# Shaping a minibinder against a RelE/StbE family toxin

The target is an mRNA interferase toxin of the RelE/StbE family, from a type II toxin-antitoxin system in the bacterial candidate phyla. Its binding site combines a strand near the start of the chain with a helical surface bearing aromatic, aliphatic and polar side chains, including lysines.

The target sequence, which may be one domain of the protein: MTIFYAKRFLKQYQKAPKYIHESFDERLKLFLENRSHPSLHYHPLHGPFEGKVSINVTGDWRTIFLEEKNGDLRFFAIGTHSELYK

The starting binder, 92 residues long: MPRLEVTVFEDDDSDDDDLRELLVRFNGIKDLEVAAELMSKLDDVIDEFGPQATLAATGTTMILPFTVDKDDFDEFKEEVKEVVEEFIEELR

In silico complex, binder last:
Amino acid sequence: MTIFYAKRFLKQYQKAPKYIHESFDERLKLFLENRSHPSLHYHPLHGPFEGKVSINVTGDWRTIFLEEKNGDLRFFAIGTHSELYK
Amino acid sequence: MPRLEVTVFEDDDSDDDDLRELLVRFNGIKDLEVAAELMSKLDDVIDEFGPQATLAATGTTMILPFTVDKDDFDEFKEEVKEVVEEFIEELR
Repeated sequence: MTIFYAKRFLKQYQKAPKYIHESFDERLKLFLENRSHPSLHYHPLHGPFEGKVSINVTGDWRTIFLEEKNGDLRFFAIGTHSELYK
Repeated sequence: MPRLEVTVFEDDDSDDDDLRELLVRFNGIKDLEVAAELMSKLDDVIDEFGPQATLAATGTTMILPFTVDKDDFDEFKEEVKEVVEEFIEELR
């Protein structure tokens, strides 16, 4: 399995506080173990993010990614709800 | 102290004879923060020479591939090496 991180995601991740980095690592692990876990709030997106999904990181932080058919993941953005949906 | 290994190397297998590929590989400790920080320091070089980069993470290895015009490759490679060398020094 390969995980891809877009430039936008990396810039947002670099600016995010350390507790977001730790939370993202935990959330990714949880998703890979149980993608249906209720605390993830996994849901499909529409409009400009059509075909992508969102999960919660912590608090109001979300991450937006795509699941490829081969099982690879592609992360596009991470940020607060307001930052991502301006 | 754990040693972060970051290497810069060339890949000859281009689909286009006019393009060359440079790889920045992170070995040992998988650390997304380190890759994100280096990407930030490479912004100006990337904006000048190459397309957008996408970090690929598999197992304990992360790779930033860059594809550039062959005429720019030597200059691009030297600028990337300079940034990477300075970055490694700052991590110590």

The binder's first helix lies against the target's helices, while its third strand pairs with target Ile3 and Tyr5 through backbone hydrogen bonds. Each candidate makes one or more swaps in the baseline, the best binder so far, and is compared with it. However plausible they look, all structures and binding effects here are computed predictions, not measurements.

## The helix and its neighboring strand

Glu33→His, in the binder's helix, is predicted to be harmless but no help. The glutamate rests against target Tyr13 and His21 and hydrogen-bonds to the latter, whereas histidine only grazes both. That hydrogen bond appears dispensable, and the starting design remains the baseline.

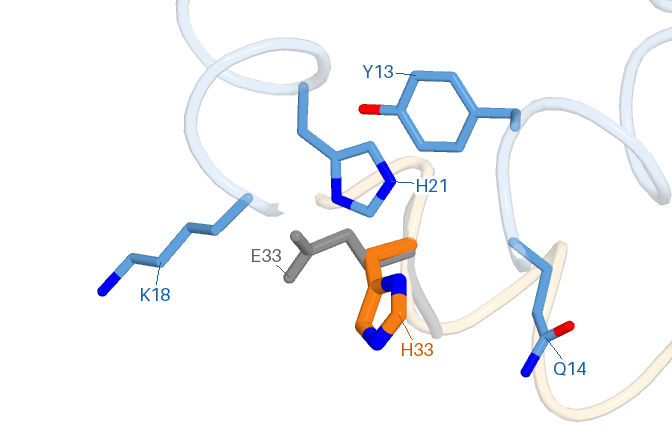
Glu33→His, with the old side chain in gray, the new one in orange, and target Tyr13, Gln14, Lys18 and His21 in blue. Here and below, any dashes link polar atoms that lie close in one sampled model; the text goes by what most predictions agree on, which may be fewer bonds.

Leu32→Val/Glu33→Asp/Glu37→Arg/Thr58→Ile scores far below the baseline. Beforehand, binder Leu32 nestles among target Tyr5, Phe9, Tyr13 and Phe24, binder Glu37 brushes target Gln14, and Thr58 on the binder's strand hydrogen-bonds to target Thr2. The candidate cannot be placed reliably on the target, so its contacts are unknown. A shorter side chain may underfill the aromatic pocket, but no single swap can be blamed.

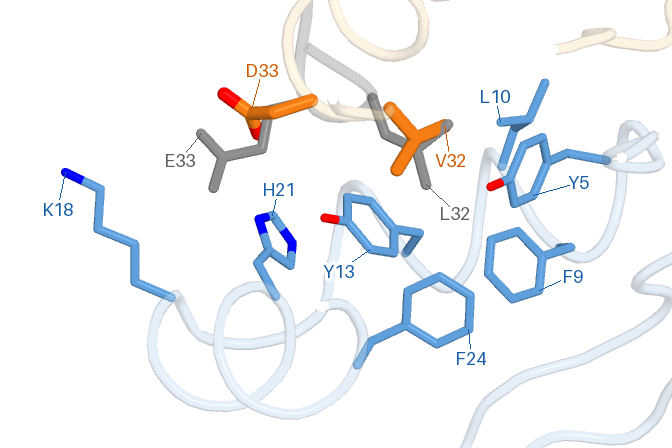
Leu32→Val/Glu33→Asp among target residues including Tyr5, Phe9, Tyr13, His21 and Phe24.

With Asp43→Gln, farther along the helix, the modelled interaction stays about as strong. Aspartate forms salt bridges with target Lys7 and Lys11, while neutral glutamine keeps only a faint contact with Lys7. A negative charge therefore seems optional here, though the baseline retains it.

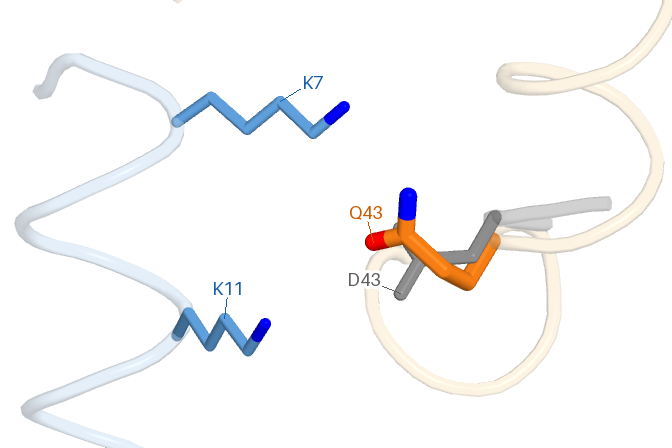
Asp43→Gln beside target Lys7 and Lys11.

Ala36→Tyr/Ala53→Gln/Thr54→Tyr/Thr58→Gln is expected to hurt. In the helix, Tyr36 keeps alanine's contacts with target Leu10 and Gln14 and also reaches Lys11. Binder loop position 53 still skims target Lys7, and strand position 54 still leans on target Phe4. However, binder position 58 loses its hydrogen bond to target Thr2, and the binder's unedited Asp47 loses its salt bridge to target Lys7. The added bulk may disturb the fit, although the swaps' effects cannot be separated.

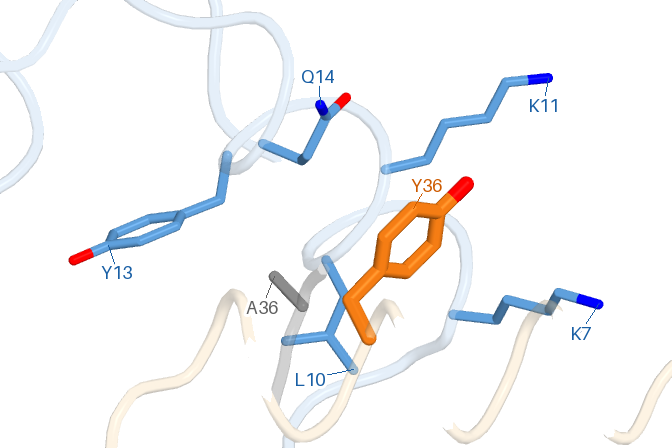
Ala36→Tyr with target Lys7, Leu10, Lys11, Tyr13 and Gln14.

## Along the helix face

Asp43→Lys makes the modelled interaction much weaker. No dependable bound arrangement emerges once lysine replaces the acid that pairs with target Lys7 and Lys11. Since glutamine is tolerated, losing the negative charge is not a sufficient explanation. Repulsion between like charges probably contributes.

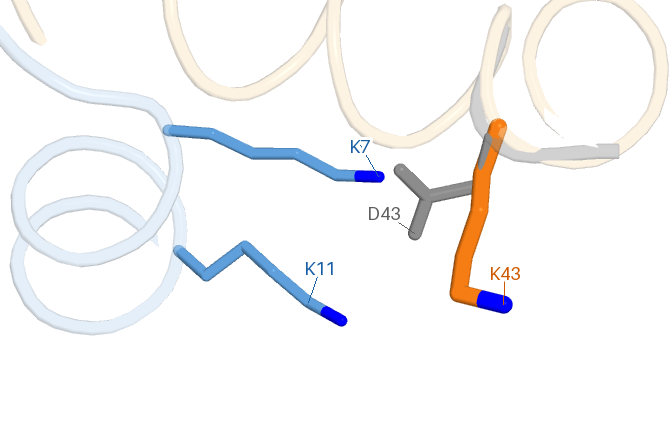
Asp43→Lys near target Lys7 and Lys11, with the candidate overlaid on the baseline's pose.

Leu32→Met scores below the baseline. Methionine preserves the contacts with target Tyr5, Phe9 and Tyr13 but trades Phe24 for Leu10. Both side chains are hydrophobic and similar in size, so shape may be the difference: branched leucine probably suits this pocket better than a flexible, unbranched chain.

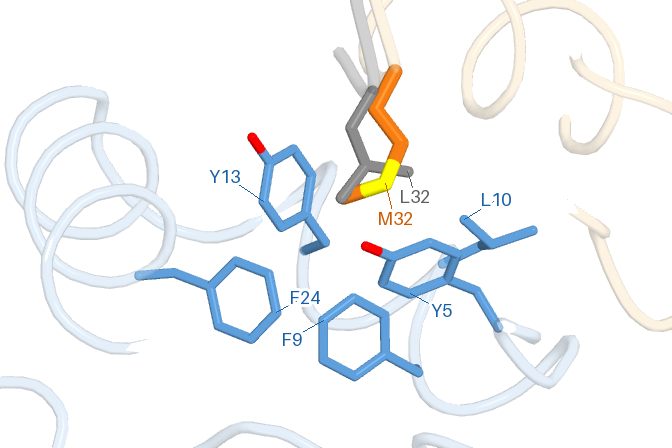
Leu32→Met among target Tyr5, Phe9, Leu10, Tyr13 and Phe24.

Glu33→Thr scores level with the baseline and is not adopted. Threonine gives up glutamate's packing and hydrogen bond, making only glancing contact with target Tyr13, Gln14 and His21. As with histidine, this suggests that glutamate contributes little overall, perhaps because partly burying its charge offsets what its contacts gain.

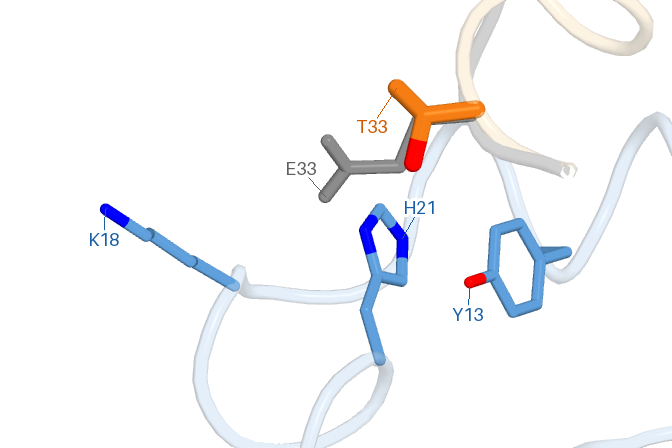
Glu33→Thr near target Tyr13, Lys18 and His21.

Glu33→Ile is predicted to be helpful, and this candidate becomes the baseline. Isoleucine cannot make the hydrogen bond to target His21, but it sits snugly against that residue, Tyr13 and now Gln14. Histidine and threonine hardly engage this patch, so the likely benefit is nonpolar surface that fits against it with no charge to bury.

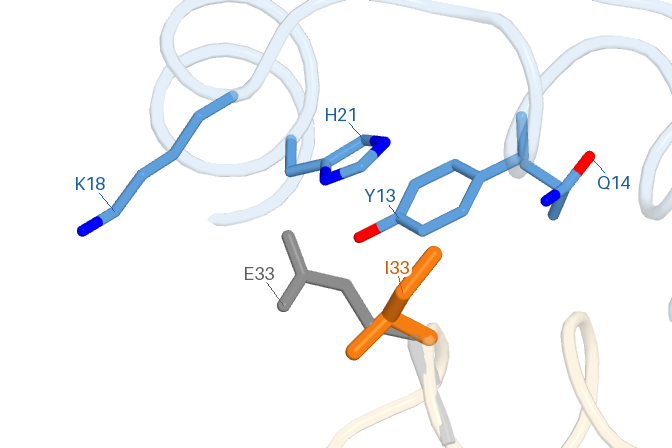
Glu33→Ile with target Tyr13, Gln14, Lys18 and His21.

Asp43→Ala scores far below the new baseline. Alanine cannot form aspartate's salt bridges to target Lys7 and Lys11, and the binder's placement becomes uncertain. Taken with glutamine and lysine, the result suggests that this position needs a polar side chain without a positive charge. Alanine alone would give an exaggerated impression of how much the salt bridges matter.

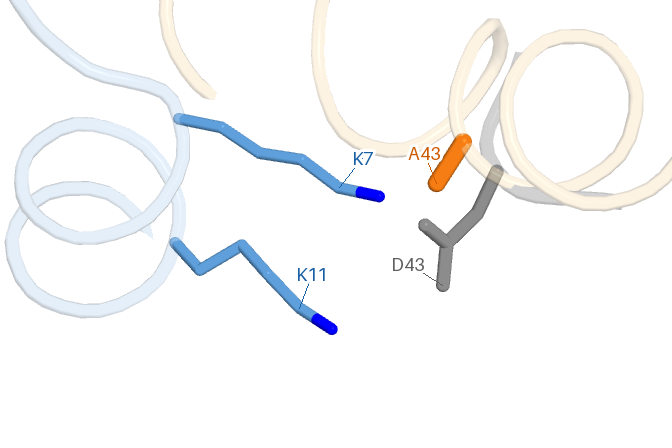
Asp43→Ala near target Lys7 and Lys11, with the candidate superimposed on the baseline's pose.

Ser40→Arg is expected to hurt badly. Serine, in the middle of the binder's helix, scarcely reaches target Gln14, whereas arginine presses against it. That closer contact does not explain the loss. One possibility is that a large positive side chain is unwelcome near the target's lysine-rich helix.

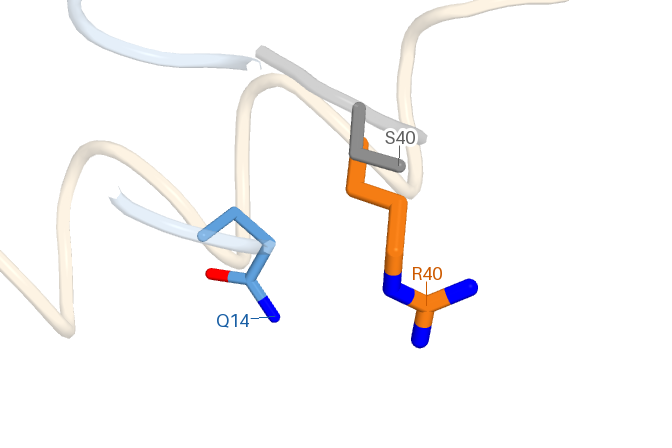
Ser40→Arg beside target Gln14.

Asp47→Glu is predicted to make little difference, so aspartate stays. At this end of the binder's helix, aspartate forms a salt bridge with target Lys7, while the longer glutamate finds no lasting partner on the target. Keeping a charge does not guarantee keeping its geometry, and this particular bridge seems to add little.

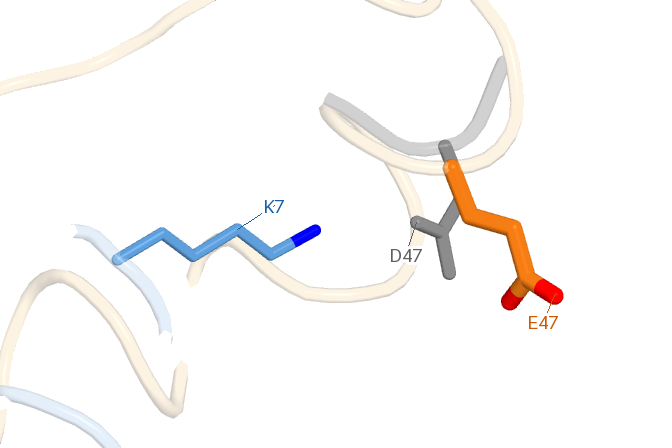
Asp47→Glu beside target Lys7.

With Leu32→Trp, the modelled interaction gets far weaker. In the current baseline, leucine lies against target Tyr5, Phe9, Leu10 and Tyr13, but tryptophan yields no trustworthy complex. Its double ring is probably too large. Together with methionine, it suggests that the pocket selects for size and shape as well as hydrophobicity.

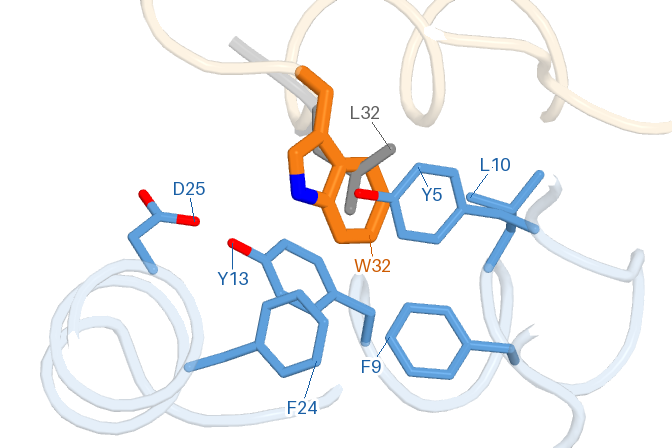
Leu32→Trp among target Tyr5, Phe9, Leu10, Tyr13, Phe24 and Asp25.

## The strand pairing and the surrounding fold

Glu37→Asn/Thr54→Val/Ala57→Val/Thr58→Arg scores above the baseline, and all four swaps are carried forward alongside Ile33. In the binder's helix, Asn37 turns a marginal contact with target Gln14 into a hydrogen bond. On its strand, Val54 rests on target Phe4 as threonine does, and Val57 keeps the backbone bond to target Ile3 while adding contact with Tyr5.

In exchange, binder Arg58 gives up the hydrogen bond to target Thr2, only brushing it and Met1, and binder Leu32 slips away from target Phe9. Valine favors strands and suits aromatic neighbors, so it may firm up the pairing, but the gain can be credited only to the group.

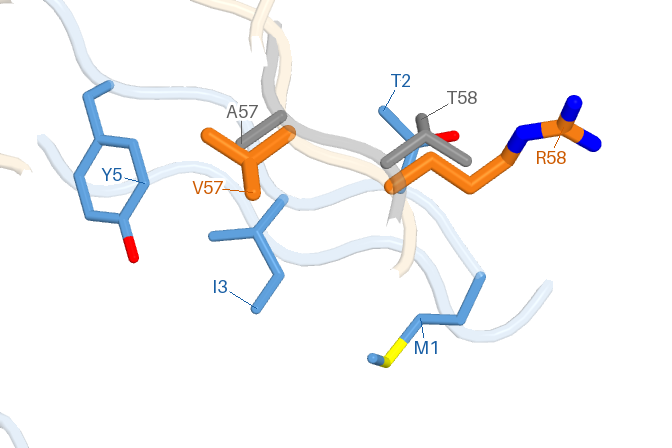
Ala57→Val/Thr58→Arg alongside target Met1, Thr2, Ile3 and Tyr5.

Arg3→Pro, in a loop near the start of the binder, is expected to help and joins the baseline. Neither arginine nor proline makes sustained contact with the target, so the contacts offer no explanation. Proline restricts the backbone and the swap removes a positive charge, either of which might act indirectly.

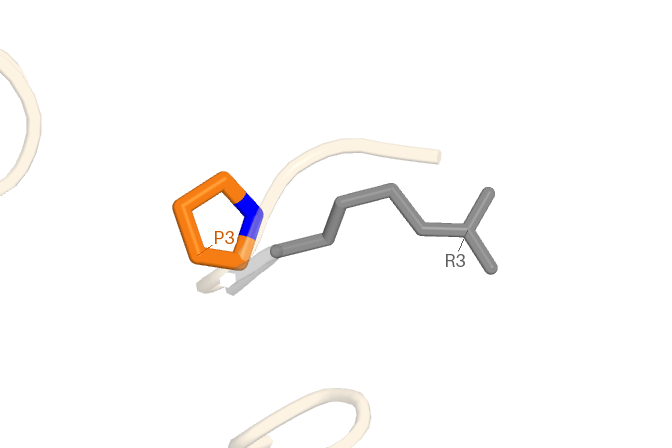
Arg3→Pro in the binder, with no target residue near enough to draw.

Leu55→Met, on the pairing strand, is predicted to be very harmful. Methionine keeps both the backbone hydrogen bond and the packing with target Tyr5, but no longer reaches target Leu10. Binder Leu32 and Met39 pick up contact with that leucine, evidently without compensating. Binder Leu55 may matter because its branched tip spans the target's strand and helix.

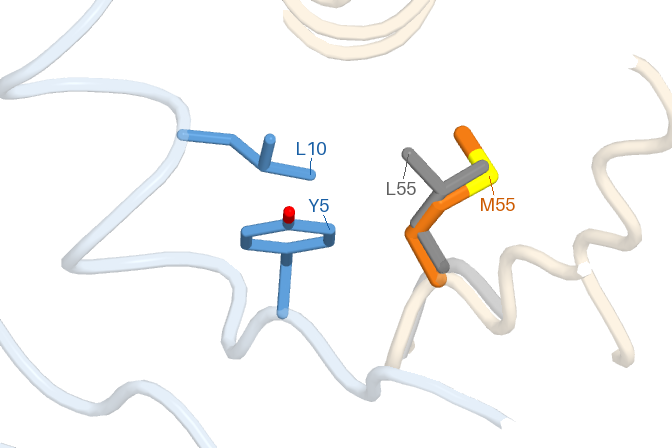
Leu55→Met with target Tyr5 and Leu10.

Val6→Ile, in the binder's first strand, scores about the same as the baseline and is not kept. Neither side chain consistently touches the target, and the fold apparently accommodates the extra carbon.

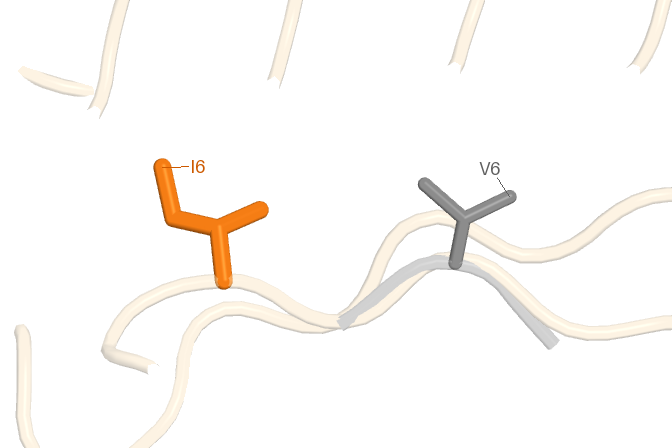
Val6→Ile, with the earlier binder overlaid on the new pose and no target residue close enough to show.

## The whole interface

The best design carries Arg3→Pro/Glu33→Ile/Glu37→Asn/Thr54→Val/Ala57→Val/Thr58→Arg. It scores far above the starting binder, and its interface is predicted with confidence.

Its sequence: MPPLEVTVFEDDDSDDDDLRELLVRFNGIKDLIVAANLMSKLDDVIDEFGPQAVLAVRGTTMILPFTVDKDDFDEFKEEVKEVVEEFIEELR

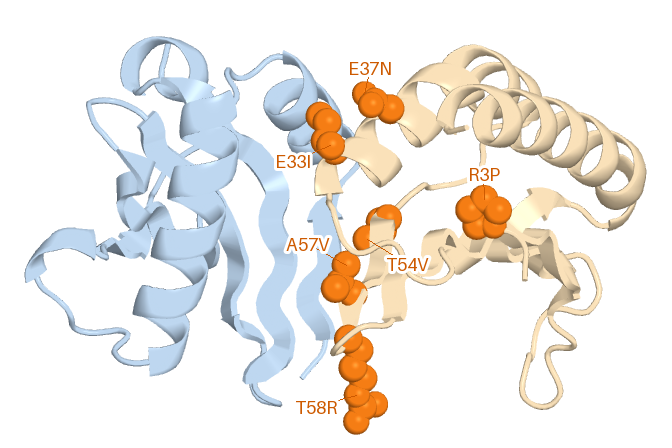
The final complex, with the target in pale blue, the binder in pale orange, and side chains that differ from the start as orange spheres.

The predictions favor a binder that pairs a strand with target Ile3 and Tyr5 and covers the adjacent surface with branched hydrophobic side chains. Leucine is preferred at binder position 32, against target Tyr5, Tyr13 and Phe24, and at position 55, between target Tyr5 and Leu10. Isoleucine suits position 33, against target Tyr13, Gln14 and His21. Binder Asn37, Val54, Val57 and Arg58 are favored as a set, and Pro3 is favored without direct contact.

Opposite target Lys7 and Lys11, the predictions favor an acidic or neutral polar side chain, aspartate or glutamine, at binder position 43, while position 47 accepts either acid. They argue against alanine or lysine at 43, arginine at 40, tryptophan at 32, and methionine in place of either Leu32 or Leu55, however conservative that swap may look.